# Tuning a minibinder against a haloacid dehalogenase

The target was a haloacid dehalogenase from Cytophagales, or possibly one domain of it.

Target sequence: MKNYRHLFFDLDHTLWDFETNADETLRYLFAQHNIGRHGVSVEKFIKEYSDINHGLWRLYQGGKINQQQLRATRFPRTFVQMGLREEDSPAGISEQFTDLLPLKKAVFPYTYEVLDYLRDKGYRLHLITNGFRDIQYLKLDASQLTEYFEEIVTSECCGHLKPDTRIFEHALERAGANAPESLMIGDNLECDVLGAYNAGLDQVYFNPAKRRHFNQITYEISCLSELKEIL

The starting design was an 83-residue helical minibinder.

Starting sequence: QFRTFTDEDLDELAEILLENADSIQLEEMFEIVDEYGDDEETYEEIEDYLEENFPAFLRGISEEDFETLVKKFVAKLRAKRNQ

This is the structural model for those sequences.
Amino acid sequence: MKNYRHLFFDLDHTLWDFETNADETLRYLFAQHNIGRHGVSVEKFIKEYSDINHGLWRLYQGGKINQQQLRATRFPRTFVQMGLREEDSPAGISEQFTDLLPLKKAVFPYTYEVLDYLRDKGYRLHLITNGFRDIQYLKLDASQLTEYFEEIVTSECCGHLKPDTRIFEHALERAGANAPESLMIGDNLECDVLGAYNAGLDQVYFNPAKRRHFNQITYEISCLSELKEIL
Amino acid sequence: QFRTFTDEDLDELAEILLENADSIQLEEMFEIVDEYGDDEETYEEIEDYLEENFPAFLRGISEEDFETLVKKFVAKLRAKRNQ
């Protein structure tokens, strides 16, 4: 068994349950803006938003768009994907989403139990996130996760995003950690798993949906409670 | 280090890539297929696209297997475009 000392977690889709929190926020905004008047269901709105948002975050992480472009286009493109027009997207909805979402507090099952267990066992816990600093701190505060993590590394800390090895190298330096004693836990094969692999860290792929792949990954789990069997 | 893929593995991997493409990626790849049709450029452009956009899914693939994968993927992409 490898002897890890430092655990680096992704936040969104790994600990903080983005999909549950976004679902609640989008249902509120759907009602507030009477989006149903266009003949679309709230379920279709959420589904198409999720797809568009994933694609835009991929473009952002690859340097193809900036934060302002992401925020300006995510709702208009969602409307087009639902068969509506860009101009049907309500004014201000993207800003409202940015303001409301990080105040939500849903976490994945077993999050607190597992983080307590790992900390009690002497592991040092950190975050590496591609999310924006002030937004991620709001999420951490709302979900009471802040106190678990020693180093909270964002792209603003070093100017790089996962999967760039430089953000992992920066995180290791900040934590006083070396790669062979370090484990990256995340839900994204490109950003978390491949990024950590290229930086010399072992990886845990958090795959609750059981998505297929051909990767050889250090560990793969579908529930966070499985970390107690590994660590 | 190169992983060994069977023809069936490559067919499954082509399906996996298509399943993991978001609508923006699908739209971009449909534009490639629409622009170049049956020309060799279609395979070259899709090959470049897959390397840039799906590197995690392509770990350990040999150049020969990747050429086969691209052909299978383009066939599935065209089929999806036509439904």

The site took in a helical face of the target around Gly55 and Arg58, a second helical patch around Glu190 and Leu194, and a loop running from Arg211 to Gln216. All structures and outcomes here are model predictions, and none has been checked by experiment.

Each trial applied swaps to the incumbent, the best design up to that point. Swapped residues always belong to the binder, and the partners they touch belong to the target.

## Trial 1: Y49W+F57H

Both positions lay in the binder's third helix. Tyr49 had no consistent target contact, while Phe57 rested against Leu189.

The variant outperformed the starting design in silico and became the incumbent. Trp49 made no lasting contact either, and His57 still met Leu189. The binder's Asn53 gained a hydrogen bond to Arg58, and its Arg59 traded one with Asn215 for one with the Gln216 backbone. Its Glu15 lost a salt bridge to Arg212, and its Ala56 a backbone bond to Asn215. A subtle repositioning may have helped, but neither swap can be credited alone.

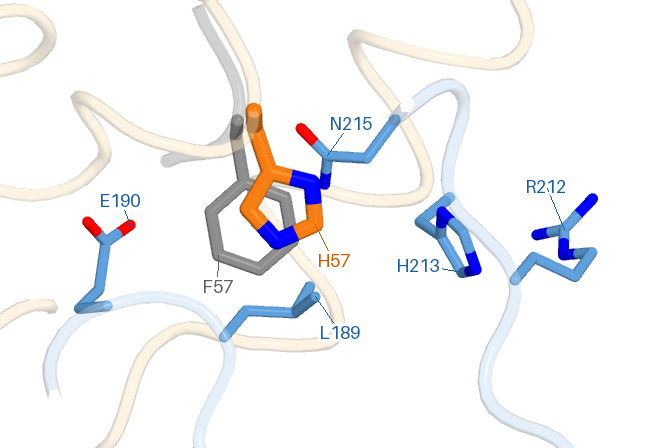
F57H near the target's Leu189, Glu190 and His213, with the old side chain gray, the new one orange and target residues blue. In every panel, a dashed line is a polar contact in that particular model; the text goes by what most predictions agree on, which may be fewer bonds.

## Trial 2: E19N+D22S

Glu19, in the first helix, formed a salt bridge with Arg212. Asp22, in the following loop, lay against Gly55 and paired with Arg58.

In silico the result was roughly a tie, and the incumbent stayed. Asn19 had no stable partner, and Ser22 only grazed Asp51 and Gly55. Both salt bridges thus seemed dispensable, although new packing, including the binder's Ile24 against Ile52, may have compensated.

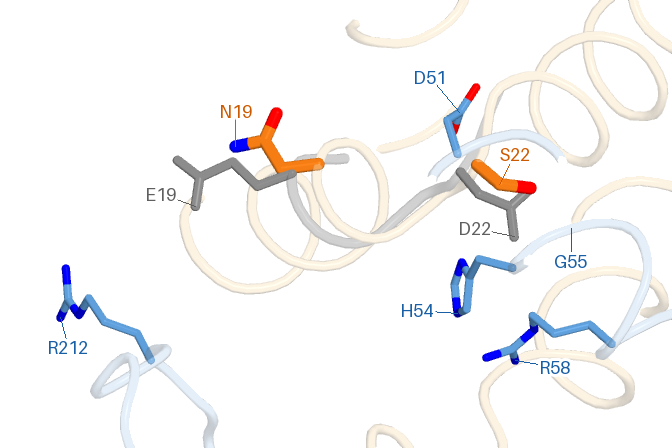
D22S and E19N with the target's Asp51, Gly55, Arg58 and Arg212.

## Trial 3: L13I+E19D

Leu13, in the first helix, packed against Phe214, and Glu19 supplied its salt bridge to Arg212.

This pair underperformed the incumbent in silico. Ile13 still touched Phe214, but the shorter Asp19 no longer held Arg212. Since that bridge had vanished harmlessly in trial 2, suspicion fell partly on isoleucine, whose branch near the backbone suits helices less well than leucine's shape does.

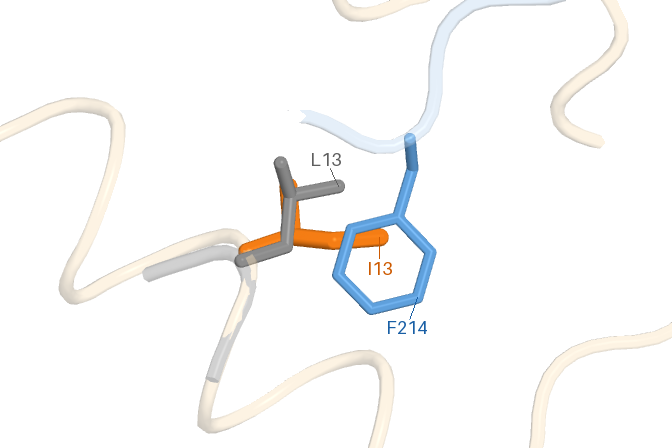
L13I beside the target's Phe214.

## Trial 4: I24E+P55G

Ile24, in the second helix, nestled among Gly55, Leu56, Leu59 and Arg77. Pro55, in the third, leaned on Glu190 and Leu194.

The design underperformed by a wide margin in silico. Glu24 formed a salt bridge with Arg77 but gave up the nonpolar packing, and the binder's Ser23 lost hydrogen bonds to Gln81 and, from its backbone, to Asp51. The binder's new Gly55 offered only a backbone bond to Glu190. A charge in a greasy patch was probably costly, and glycine may have loosened the helix.

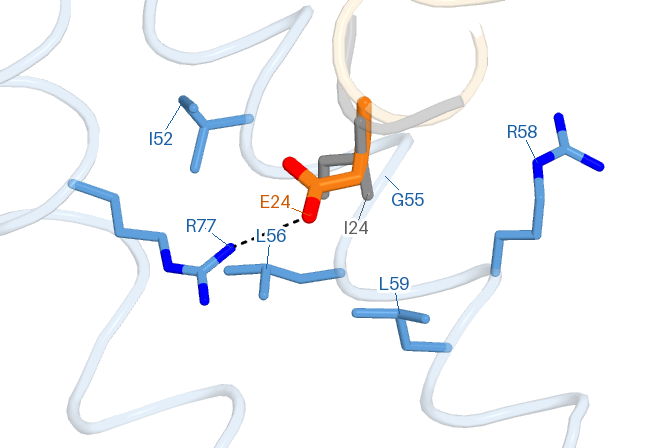
I24E among the target's Gly55, Leu56, Leu59 and Arg77.

## Trial 5: D22K+F54N

Asp22 sat against Gly55 and bridged to Arg58, whereas Phe54, in the third helix, merely brushed Glu190.

The incumbent held, as the variant underperformed in silico. Lys22 lay along His54 and Gly55, Asn54 stayed marginal, and the binder's Asn53 lost its bond to Arg58. Serine had been tolerated at position 22, so a positive charge near Arg58 was a likelier problem than the missing bridge. Removing Phe54 could also have disturbed the binder's own packing.

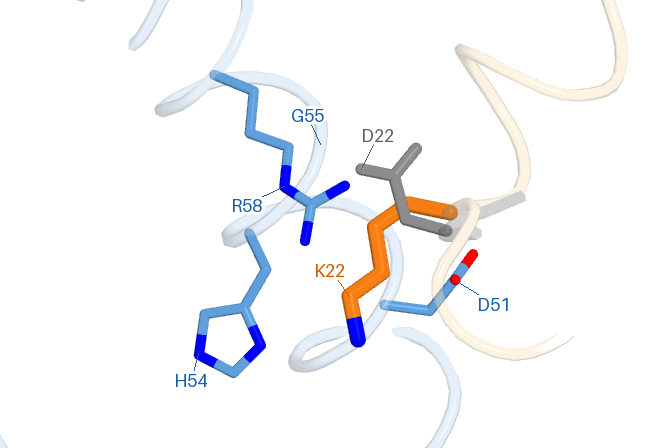
D22K near the target's His54, Gly55 and Arg58.

## Trial 6: E15N+P55F

Glu15, in the first helix, made only glancing contact with Arg212. Pro55 rested on Glu190 and Leu194.

Together the swaps underperformed in silico. Asn15 found no steady partner. Phe55 kept proline's partners, but the binder's Ala56 lost its backbone hydrogen bond to Glu190 while regaining one to Asn215. The bulky ring may have nudged the helix away from Glu190.

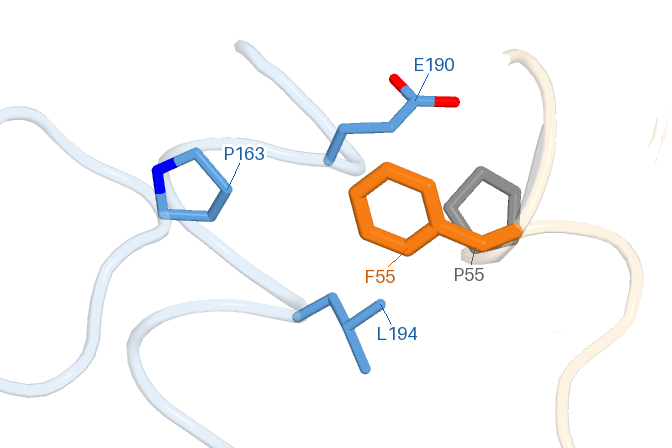
P55F with the target's Pro163, Glu190 and Leu194.

## Trial 7: I16W+Q25V

Ile16, in the first helix, packed against Arg212 and Phe214. Gln25, in the second, lay against Arg58.

In silico, this variant fell far short of the incumbent. It could not be placed on the target with confidence, so there were no new contacts to interpret. Tryptophan may have been too large for isoleucine's slot, though valine's part remained unknown.

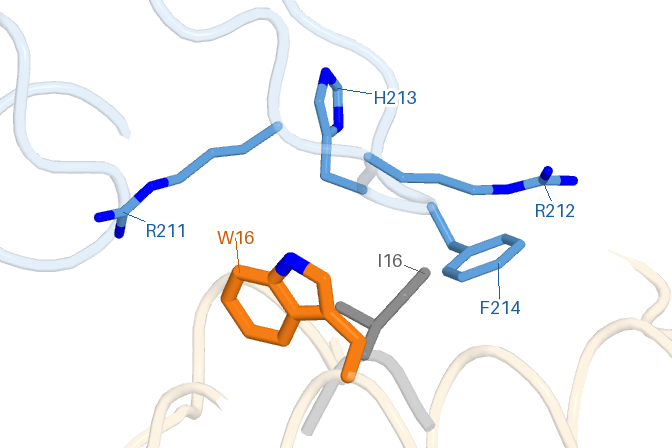
I16W by the target's loop from Arg211 to Phe214.

## Trial 8: F5I+E19Q

Phe5, in the binder's opening loop, packed against Phe214, while Glu19 paired with Arg212.

The combination heavily underperformed in silico. Neither new residue kept a steady contact. The binder's Glu12 and Ile16 also came off Phe214, and its Arg3 lost a hydrogen bond to that residue's backbone. Given the tolerance of Asn19 earlier, the likelier cause was the loss of an aromatic ring that helped organize the cradle around Phe214.

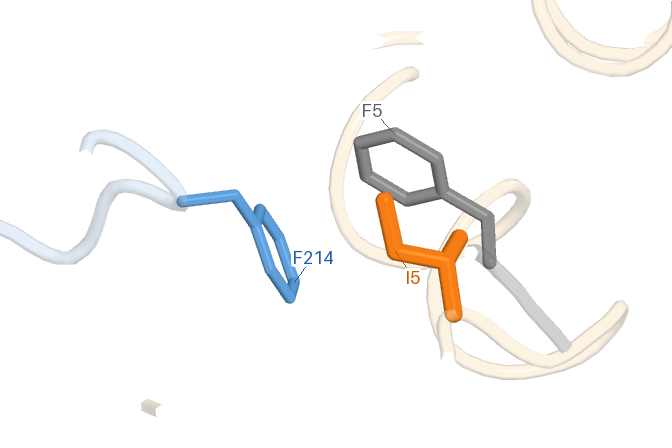
F5I next to the target's Phe214.

## Trial 9: L13I+E15W

Leu13 sat against Phe214, and Glu15 just skimmed Arg212.

Here the design badly underperformed the incumbent in silico. Ile13 kept its contact and Trp15 hardly engaged Arg212, but the binder's Phe5, Asp9 and Glu12 all lost their packing on Phe214. L13I had not caused those losses in trial 3, so tryptophan, alone or together with it, probably distorted the cradle.

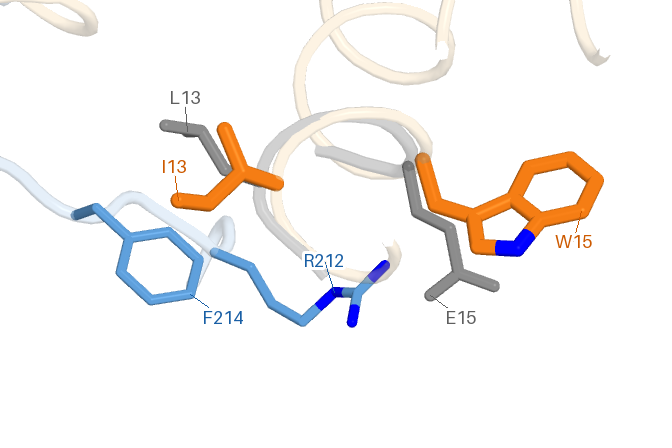
L13I and E15W with the target's Arg212 and Phe214.

## Trial 10: D9Q+P55A

Asp9, in the first helix, touched Phe214. Pro55 packed against Glu190 and Leu194.

The pair outperformed the incumbent in silico and replaced it. Gln9 stayed on Phe214, Ala55 gave up proline's packing for a backbone hydrogen bond to Glu190, and the binder's Arg59 settled against Gln216. Unlike proline, alanine has a backbone NH to donate, and unlike glycine, it favors helices. Neutral glutamine may also have suited the aromatic neighbor, so the credit could not be divided.

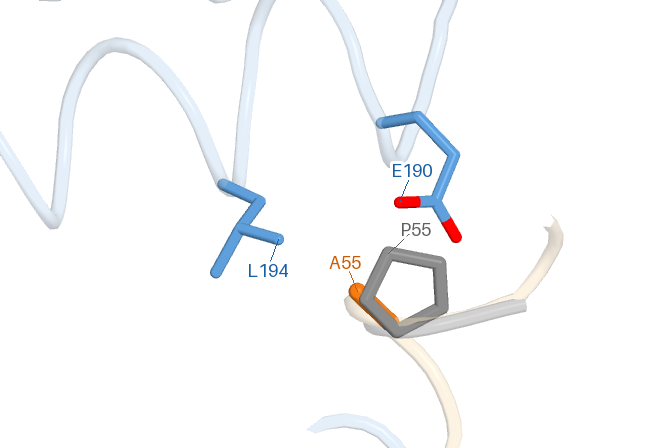
P55A beside the target's Glu190 and Leu194.

## Trial 11: E12F+A55S

Glu12, in the first helix, bridged to Arg212 and packed against Phe214. Ala55 bonded to Glu190 through its backbone.

A steep drop followed, with the variant underperforming in silico. Phe12 touched both of glutamate's partners but could not form the salt bridge. Ser55 hydrogen-bonded to Glu190, and the binder's Arg59 lost its packing on Gln216. The missing charge pair was a plausible cause, as was serine's weaker preference for helices.

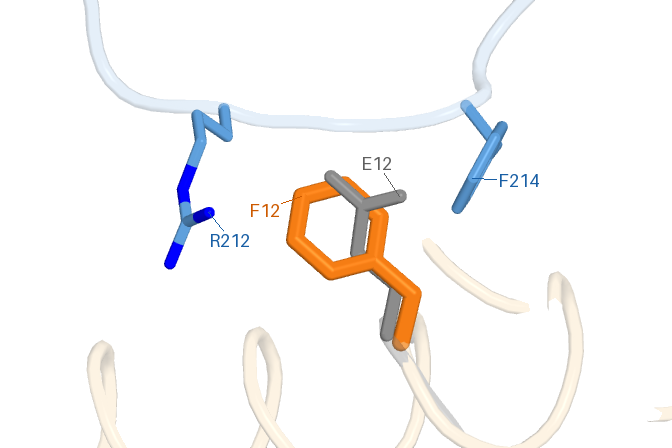
E12F with the target's Arg212 and Phe214.

## Trial 12: I24V+F54Q

Ile24 filled the patch formed by Gly55, Leu56, Leu59 and Arg77, while Phe54 scarcely reached Glu190.

These swaps underperformed in silico. Val24 retained Gly55 and Leu59 but lost Leu56 and Arg77, suggesting that it was too small for the patch. Gln54 remained peripheral, though as in trial 5, losing the phenylalanine may have mattered within the binder.

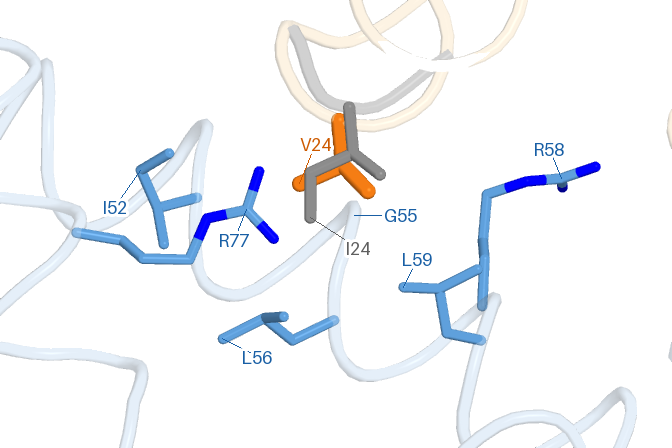
I24V among the target's Gly55, Leu56, Leu59 and Arg77.

## Trial 13: L13R+N53T

Leu13 packed against Phe214, and Asn53, in the third helix, hydrogen-bonded to Arg58.

The incumbent far outperformed this variant in silico. Arg13 still touched Phe214, and the binder's Leu17 and His57 joined it, but its Phe5 disengaged and its Arg3 lost the bond to the Phe214 backbone. Thr53 dropped Arg58 and only brushed Glu190. A charge inside the largely nonpolar cradle probably rearranged it, and the lost Arg58 bond may have added to the cost.

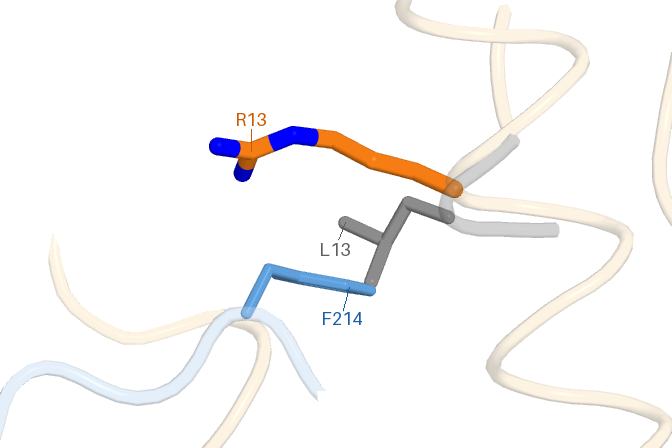
L13R beside the target's Phe214.

## Trial 14: D22E+R59I

Asp22 touched Gly55 and paired with Arg58. Arg59, in the loop after the third helix, stretched across Leu194, Tyr197 and Gln216 and bonded to the Gln216 backbone.

In silico the design underperformed severely. Glu22 preserved the salt bridge and added packing, whereas Ile59 reached only Leu194. The binder's Asn53 also lost its bond to Arg58. The contacts pointed mainly to position 59, where isoleucine lacked arginine's length and hydrogen-bonding tip.

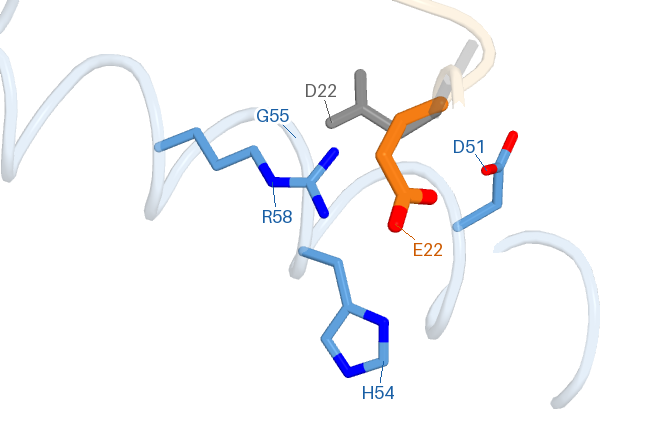
D22E near the target's His54, Gly55 and Arg58.

## Trial 15: Q25A+T42I

Gln25 lay against Arg58, and Thr42, in the third helix, had no regular contact with the target.

This variant outperformed the incumbent in silico and took its place. Ala25 barely reached Arg58, but the binder's Glu28 now formed a salt bridge with that arginine and its Asn53 packed against it. Trimming glutamine may have let Arg58 find better partners. Ile42 made no steady contact, though an effect on the binder's fold could not be excluded.

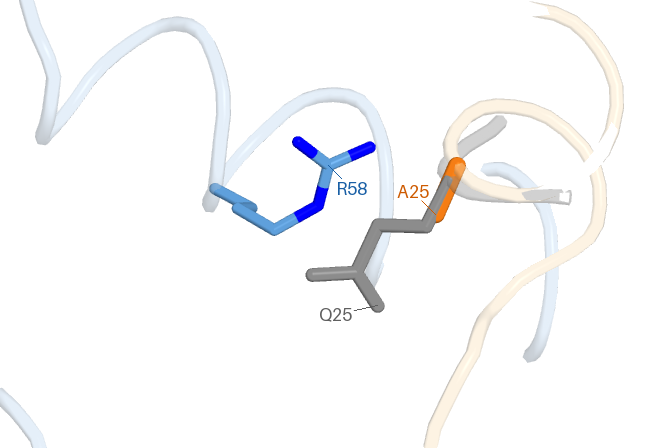
Q25A next to the target's Arg58.

## Trial 16: L13M+N53K

Leu13 rested on Phe214, while Asn53 both packed against Arg58 and hydrogen-bonded to it.

The pair underperformed sharply in silico. Met13 kept the Phe214 contact, but Lys53 placed a positive charge close to Arg58 and Lys64, and the binder's Arg59 slipped off Leu194. Charge repulsion was the most natural explanation, although methionine's share was not isolated.

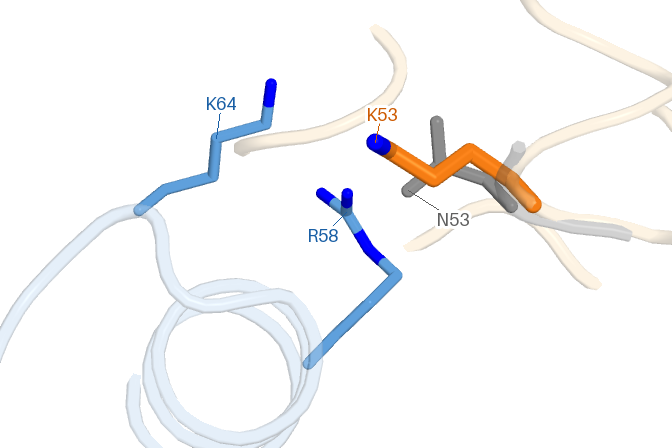
N53K near the target's Arg58 and Lys64.

## What this target wants

The best design came from trial 15 and carried Y49W+F57H, D9Q+P55A and Q25A+T42I. It far outperformed the starting design in silico, with a confidently predicted interface.

Final sequence: QFRTFTDEQLDELAEILLENADSIALEEMFEIVDEYGDDEEIYEEIEDWLEENFAAHLRGISEEDFETLVKKFVAKLRAKRNQ

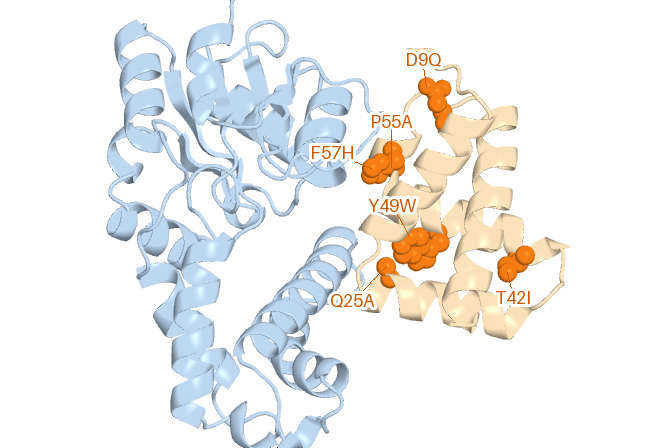
The whole final complex, with the target pale blue, the binder pale orange and side chains that differ from the start as orange spheres.

Every trial paired its swaps, so single-position lessons remain inferences. The predictions favor a snug cradle for the target's Phe214, built from the binder's aromatic Phe5 and aliphatic Leu13 and Ile16, with Arg3 bonding to the loop backbone. The target's Arg212 appears best served by an acid at binder position 12, while the one at 19 looks optional.

On the helical face, the models favor a full-sized hydrophobe like Ile24 against the target's Leu56 and Leu59. The target's Arg58 suits acidic or neutral polar partners, such as the binder's Asp22, Glu28 and Asn53, with a small residue at 25. Near the target's Glu190, the predictions prefer alanine at binder position 55, backbone bonds from 55 and 56, and a long, hydrogen-bonding Arg59 reaching the target's Tyr197 and Gln216.

The same predictions argue against lysine near the target's Arg58, a charge at binder position 13 or 24, large aromatics at 12, 15, 16 or 55, and shortening the side chain at 24 or 59.